User: One leucine stands out at this site, offering both its backbone and its side chain from a strand beside a helix. The target is an ACT domain-containing protein from Pseudonocardia.

Target: MTAALLPAPTAPDVPEMPDHMSVTVAVTGGLDGVQRVVTLLRGRGYPVRGLTADLADDDTGALGVRLPLTAEEAELLVARLHRLPAVLHATVG

Starting minibinder: SYRKEMILPATTDFFVALGIIMEELRKAPPKTRTVFTVEPDEERGIIRLAITITPYEEEAANN

Backbone model:
Amino acid sequence: MTAALLPAPTAPDVPEMPDHMSVTVAVTGGLDGVQRVVTLLRGRGYPVRGLTADLADDDTGALGVRLPLTAEEAELLVARLHRLPAVLHATVG
Amino acid sequence: SYRKEMILPATTDFFVALGIIMEELRKAPPKTRTVFTVEPDEERGIIRLAITITPYEEEAANN
Repeated sequence: MTAALLPAPTAPDVPEMPDHMSVTVAVTGGLDGVQRVVTLLRGRGYPVRGLTADLADDDTGALGVRLPLTAEEAELLVARLHRLPAVLHATVG
Repeated sequence: SYRKEMILPATTDFFVALGIIMEELRKAPPKTRTVFTVEPDEERGIIRLAITITPYEEEAANN
């Protein structure tokens, strides 16, 4: 008796969703703060798949970074970001 | 407000594309809100860059 048969059709193969993580970063220093985050991402070779930035004024900004990381890797990235003086806050999601 | 889009080949290094758009943003006038995106689309073979620059007074007037 196999009452727990998985449904044969899982969701359609939709490749744009597999392991992308979003990391949100609040920075100081406007574009210079963004540059410091970008330098960290580049220097460590993160496979960034998308980046958005909202520089609402000269002092603060918000970045959204999308990249294919595991949860553990994303938490490590968040920890690395928090070490930057320009980063006020970083979080997964 | 002002919006510009640029298309680069997907073979462009992501961080080179970022440098291009950030250099463009350094030319923005003071007292503006700046939003930008860099979105690779390997399916189409491109990287799409987009910038929106909104003066604070125009943004307030749209409330």

How are replacements in the binder judged?

Model: Each trial is compared with the incumbent, the best design so far. All structures and binding effects here are computed, not measured.

User: Is F36->H an improvement over the starting design?

Model: No, it's a predicted step backward. On the binder's strand, histidine keeps the backbone hydrogen bond to target A53 but loses phenylalanine's contact with target L51, that leucine. Binder Y56 also loses a hydrogen bond. A smaller, polar ring probably suits this nonpolar patch poorly.

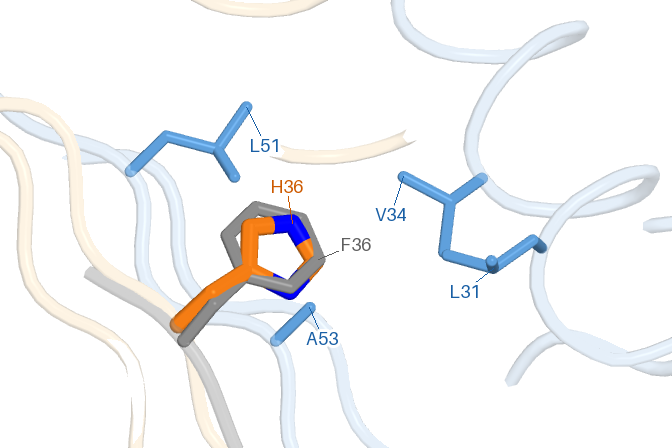
F36->H, with the old side chain gray, the new one orange and target L31, V34, L51 and A53 blue. In every panel, a dashed line is a polar contact in that particular model; the description keeps to bonds found in a majority of the models.

User: Judge T37->V: does binding drop?

Model: No, predicted binding holds steady. Either side chain rests against target T52, suggesting that this strand position doesn't need threonine's hydroxyl. T37 stays.

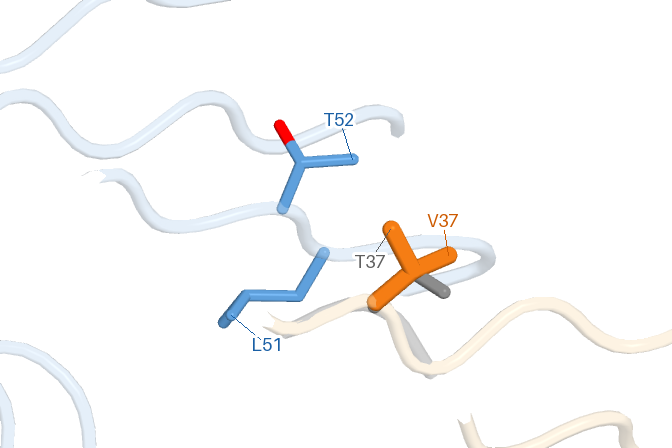
T37->V beside target L51 and T52.

User: Would M22->F with R33->Y compromise the binder's hold?

Model: Yes, severely, by prediction. On the binder's first helix, F22 meets target L31, V34 and Q35 as methionine does. On its strand, Y33 touches target D54 but cannot make arginine's salt bridge. Either added bulk or lost charge could be responsible.

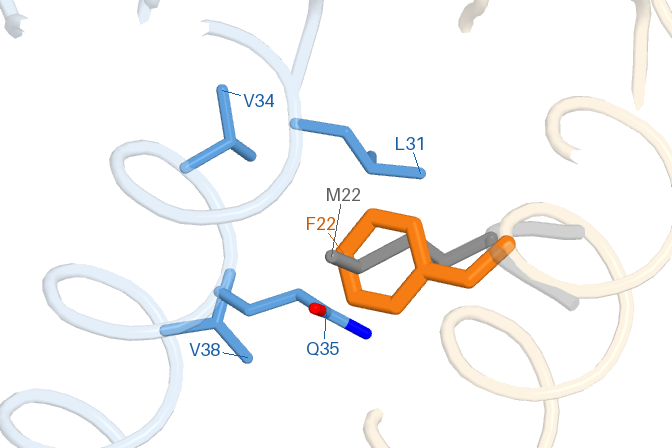
M22->F among target L31, V34, Q35 and V38.

User: Does T37->L with V38->S improve on the incumbent?

Model: No, it's a large predicted step backward. Binder L37 only grazes target T52, while S38 retains the backbone hydrogen bond to target L51. Binder Y56 loses its hydrogen bond to target A56 and its contact with D57. This trial cannot separate the two replacements.

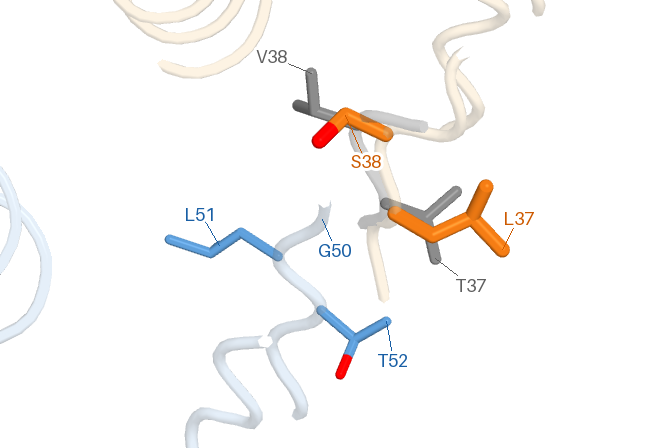
T37->L and V38->S opposite target G50, L51 and T52.

User: Take L18->V with E59->L: does binding fall?

Model: No, predicted binding climbs sharply, and this becomes the incumbent. On the first helix, V18 keeps leucine's contacts with target V38 and L51. Position 59, on the second helix, has no steady target contact either way. Binder E39 gains a salt bridge to target R66, while Y56 lets go of target A56. The smaller valine may let the binder settle differently, but neither replacement can take sole credit.

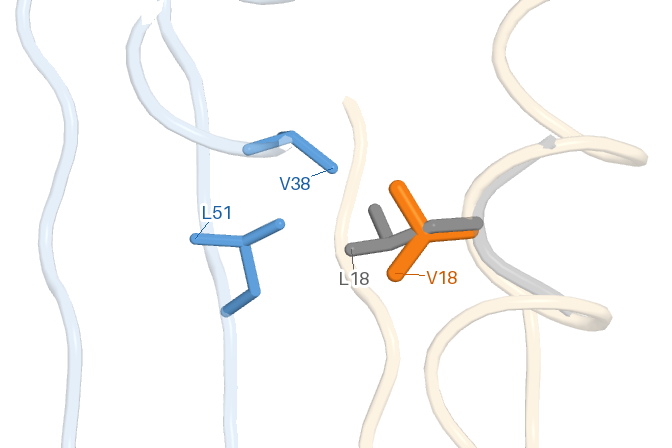
L18->V against target V38 and L51.

User: Would V18->W with V35->Y loosen the hold?

Model: Yes, the modelled hold is far weaker. W18 adds contacts with target V34 and Q35, including a hydrogen bond, and Y35 spreads along target T52, A53 and D54. Yet binder F14 loses target G50, and binder M22 and F36 both lose target V34. The larger rings may displace their neighbours.

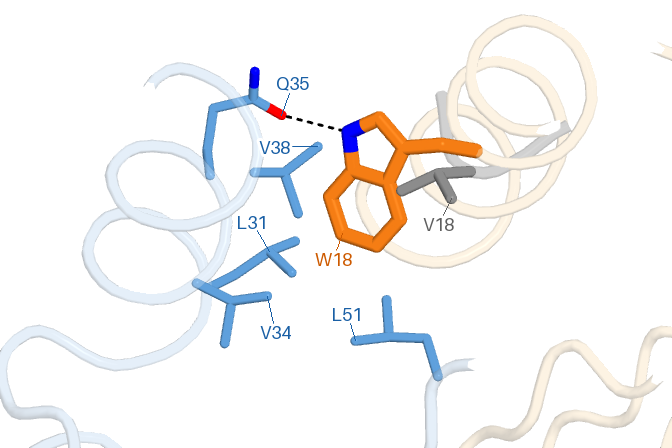
V18->W among target L31, V34, Q35, V38 and L51.

User: Is F15->L an improvement?

Model: No, it's predicted to be far worse. From the first helix, phenylalanine reaches target V38, L41, R42 and V48, whereas leucine reaches only R42. Being hydrophobic is apparently insufficient without the ring's size and shape.

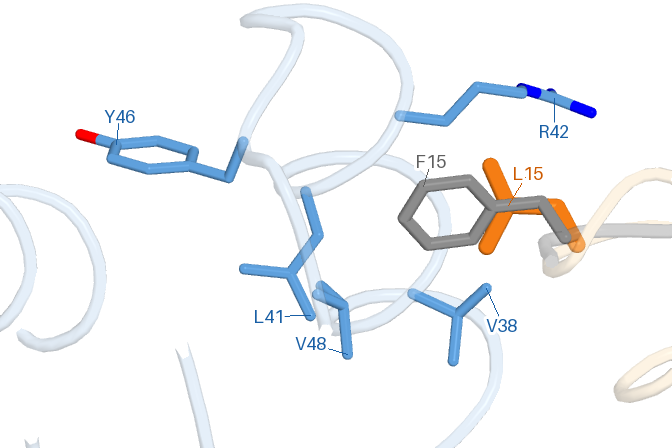
F15->L near target V38, L41, R42, Y46 and V48.

User: Judge F14->D: does binding drop?

Model: Yes, computed binding drops steeply. This helix phenylalanine covers target V48, G50 and L51, while aspartate merely brushes target R42. Binder V18 also loses target L51. A short, charged side chain is probably costly to bury on this nonpolar surface.

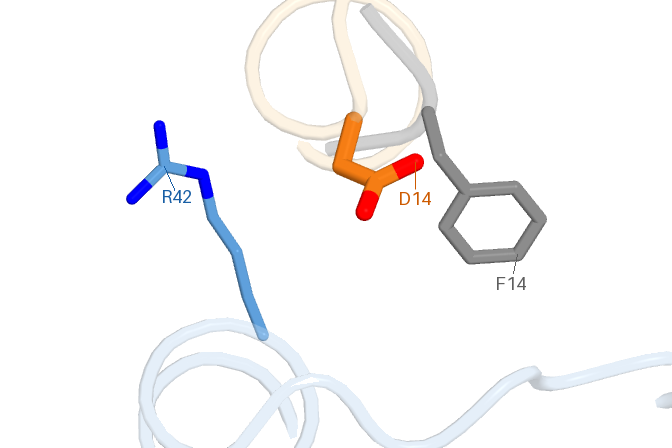
F14->D near target R42, with the old binder laid onto the new pose.

User: Would V38->S alone compromise the hold?

Model: Yes, the predicted loss is large. The backbone hydrogen bond to target L51 survives, and binder Y56 regains its bond to target A56, so the contacts don't explain it. Valine favors strand geometry more than serine does and may stabilize the binder itself. This replacement could also account for the earlier loss alongside T37->L.

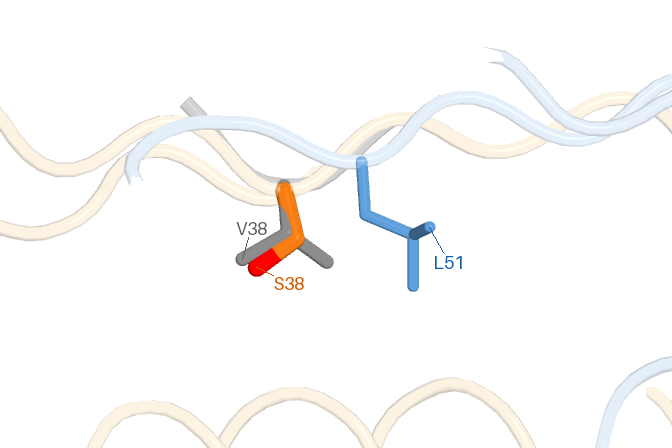
Binder V38->S beside target L51.

User: Does R26->L beat the incumbent?

Model: No, it's predicted to be on par. In this incumbent, the helix arginine only skims target L31 and Q35. Leucine settles against L31 without evident benefit, so R26 stays.

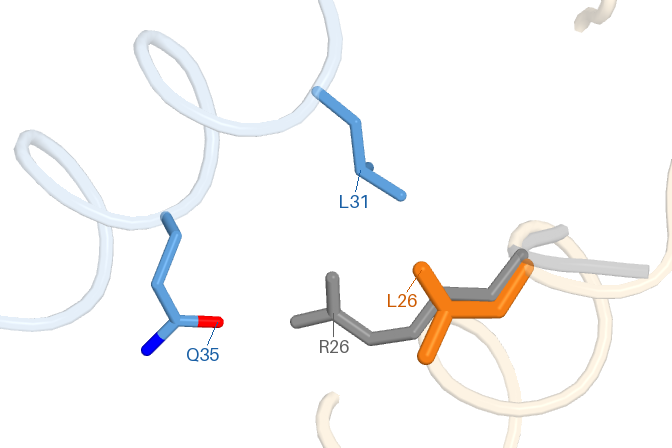
R26->L near target L31 and Q35.

User: Consider L25->A: does binding decline?

Model: No, predicted binding climbs, making this the incumbent. Alanine still touches target L31 from the first helix. Binder F36 shifts from target V34 to L31, binder T34 gains contact with target L55, and binder Y56 regains its hydrogen bond to target A56. Trimming the side chain plausibly lets neighbours fit more closely.

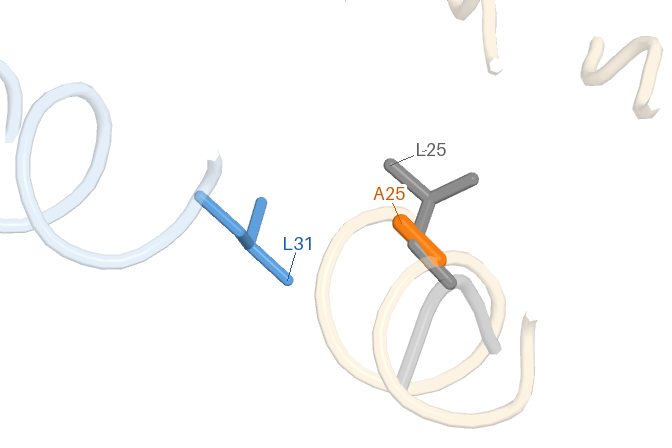
L25->A against target L31.

User: Would T37->S with P40->L weaken the hold?

Model: Unlikely; the modelled hold stays the same. S37 still meets target T52. Farther along the strand, L40 adds a backbone hydrogen bond to target R49, plausibly through the amide hydrogen that proline lacks, while binder V18 loses target L51. Neither replacement is kept.

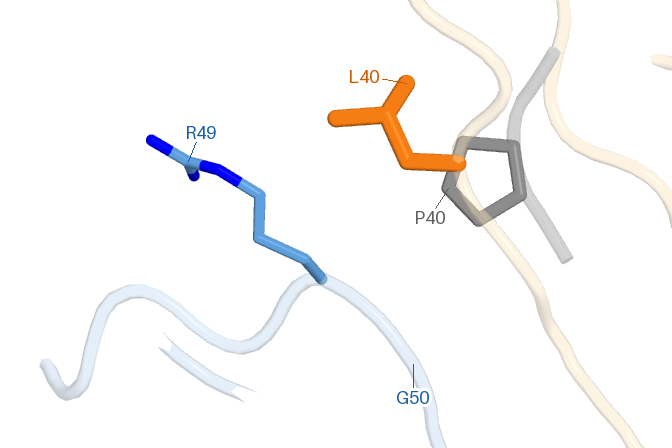
P40->L beside target R49 and G50.

User: Is E23->R with T32->S an improvement?

Model: No, the prediction is level, and the incumbent stands. Helix position 23 makes no lasting target contact with either charge, and strand position 32 only grazes the target around L55 and A56.

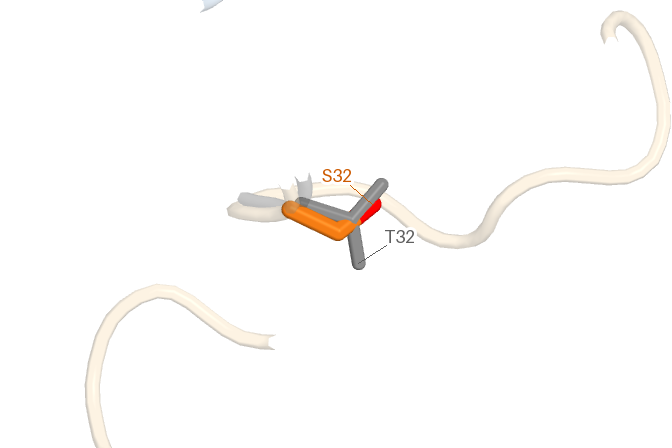
T32->S, with no target residue close enough to draw.

User: Judge Y56->L: does binding drop?

Model: No, it's expected to hold steady. On the second helix, leucine gives up tyrosine's hydrogen bond to target A56 and contact with D57, and binder T34 loses its packing against target L55. These contacts seem dispensable, though Y56 stays.

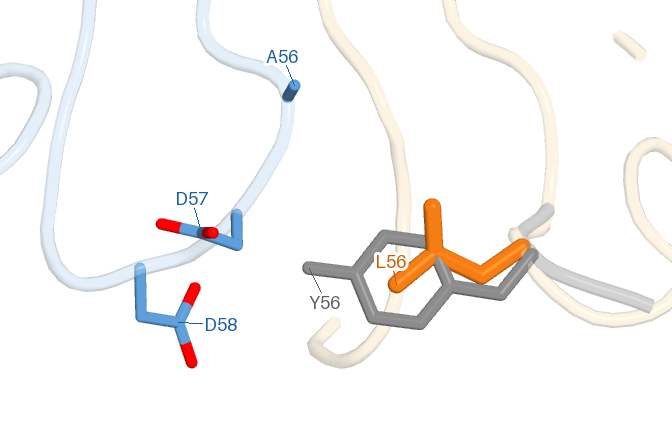
Y56->L by target A56, D57 and D58.

User: Would R26->Y with T34->Q compromise the hold?

Model: Unlikely; predicted binding is similar, so neither is adopted. In this incumbent, R26 has a salt bridge to target D32 and a hydrogen bond to Q35; tyrosine trades these for a hydrogen bond to D32. Q34 preserves the backbone pairing with target L55. Binder F36 gains target L55, while binder Y56 loses its hydrogen bond.

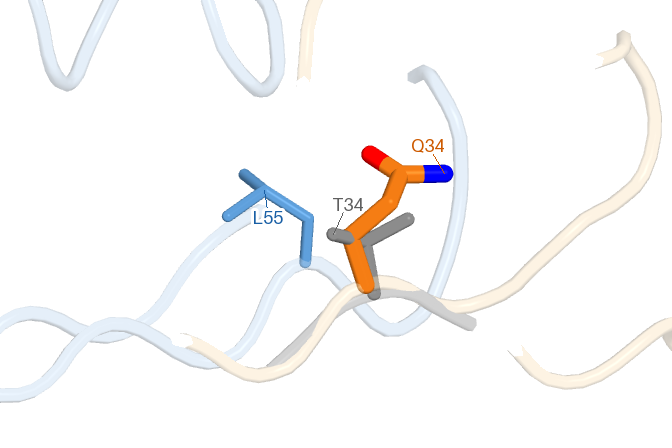
T34->Q beside target L55.

User: Does R26->L with Y56->W improve on the incumbent?

Model: No, it's computed to be on par and isn't kept. L26 touches target L31 but forfeits arginine's polar bonds, while W56 reproduces tyrosine's loop contacts. The salt bridge to target D32 seems to add little, perhaps because water competes for it.

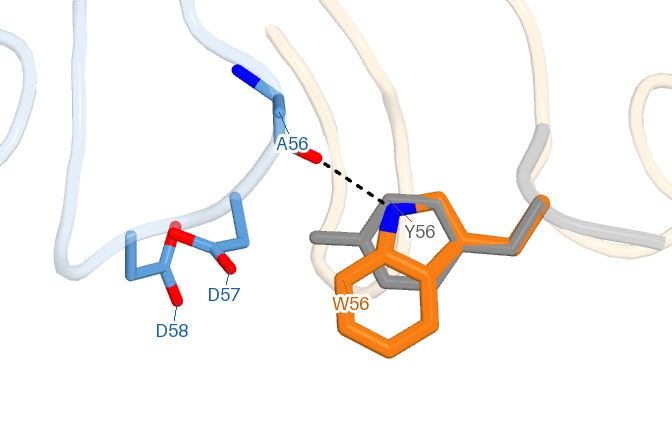
Y56->W by target A56, D57 and D58.

User: Take V35->T with Y56->L: does binding fall?

Model: No, modelled binding holds, and the incumbent remains. Threonine, shaped much like valine, still lies against target D54. L56 touches target D57 here but again lacks the hydrogen bond to A56.

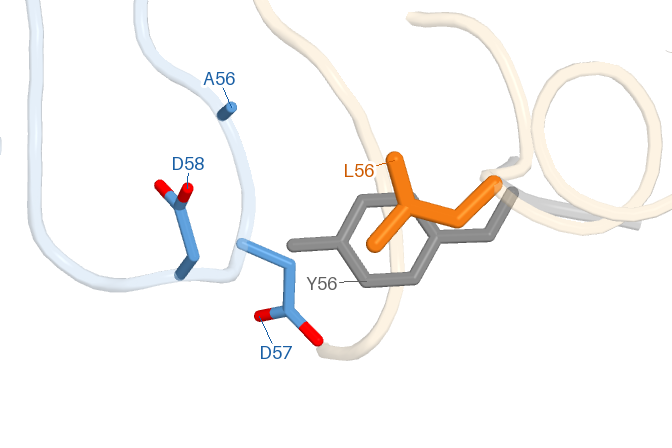
Y56->L alongside target A56, D57 and D58.

User: Would F15->R loosen the hold?

Model: Yes, a weaker hold is predicted. Arginine keeps only target R42, abandoning V38, L41 and V48, and binder V18 loses target L51. As with leucine, the likely cost is a poorly filled pocket.

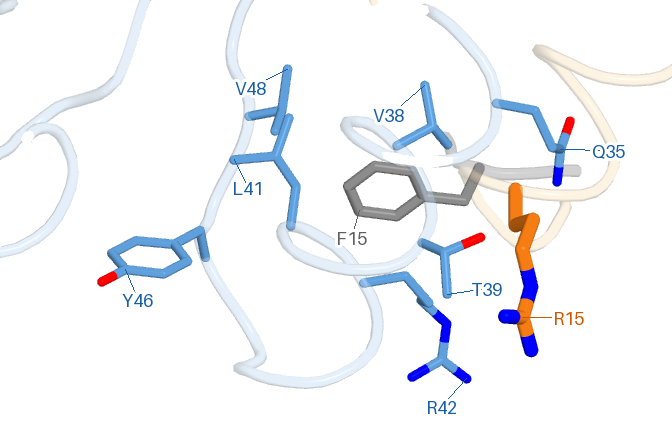
F15->R among target V38, L41, R42, V48 and their neighbours.

User: Is P40->Y an improvement?

Model: No, it's predicted to be on par, so proline stays. Tyrosine adds backbone hydrogen bonds with target R49 and R66, while binder V18 loses target L51. As with leucine here, gains and losses may cancel.

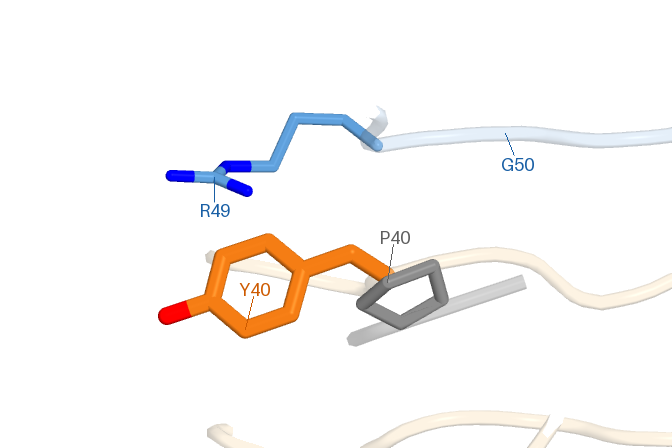
P40->Y beside target R49 and G50.

User: Which design ranks best overall?

Model: The one carrying L18->V, L25->A and E59->L. It is predicted to bind far better than the start, with a confidently modelled interface.

Its sequence: SYRKEMILPATTDFFVAVGIIMEEARKAPPKTRTVFTVEPDEERGIIRLAITITPYEELAANN

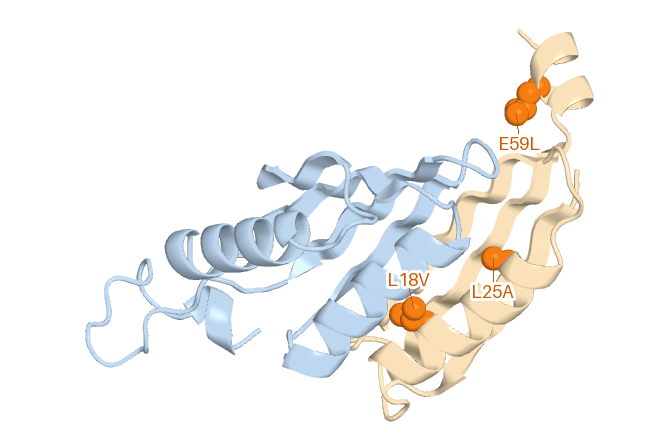
The final complex, with the target pale blue, the binder pale orange and side chains that differ from the start as orange spheres.

User: What does this target want from a binder?

Model: The predictions favor a paired strand beside a hydrophobic helix face. Binder T34, F36 and V38 bond through their backbones to target L55, A53 and L51. Phenylalanine is favored at binder positions 14 and 36, around target L51, and at 15, in the pocket of target V38, L41, R42 and V48. Valine is favored over serine at binder 38.

Compact side chains suit the binder's helix elsewhere: alanine at 25 and, though tested only in paired replacements, valine at 18. The best design also has salt bridges from binder R33 and E39 to target D54 and R66, whose separate worth is untested. Binder positions 26, 37, 40 and 56 tolerate several side chains.

The predictions argue against giving up the three phenylalanines and, less certainly, against the aromatic pairs tried at binder 18 and 35 or 22 and 33. Extra contacts at the rim do not by themselves improve predicted binding.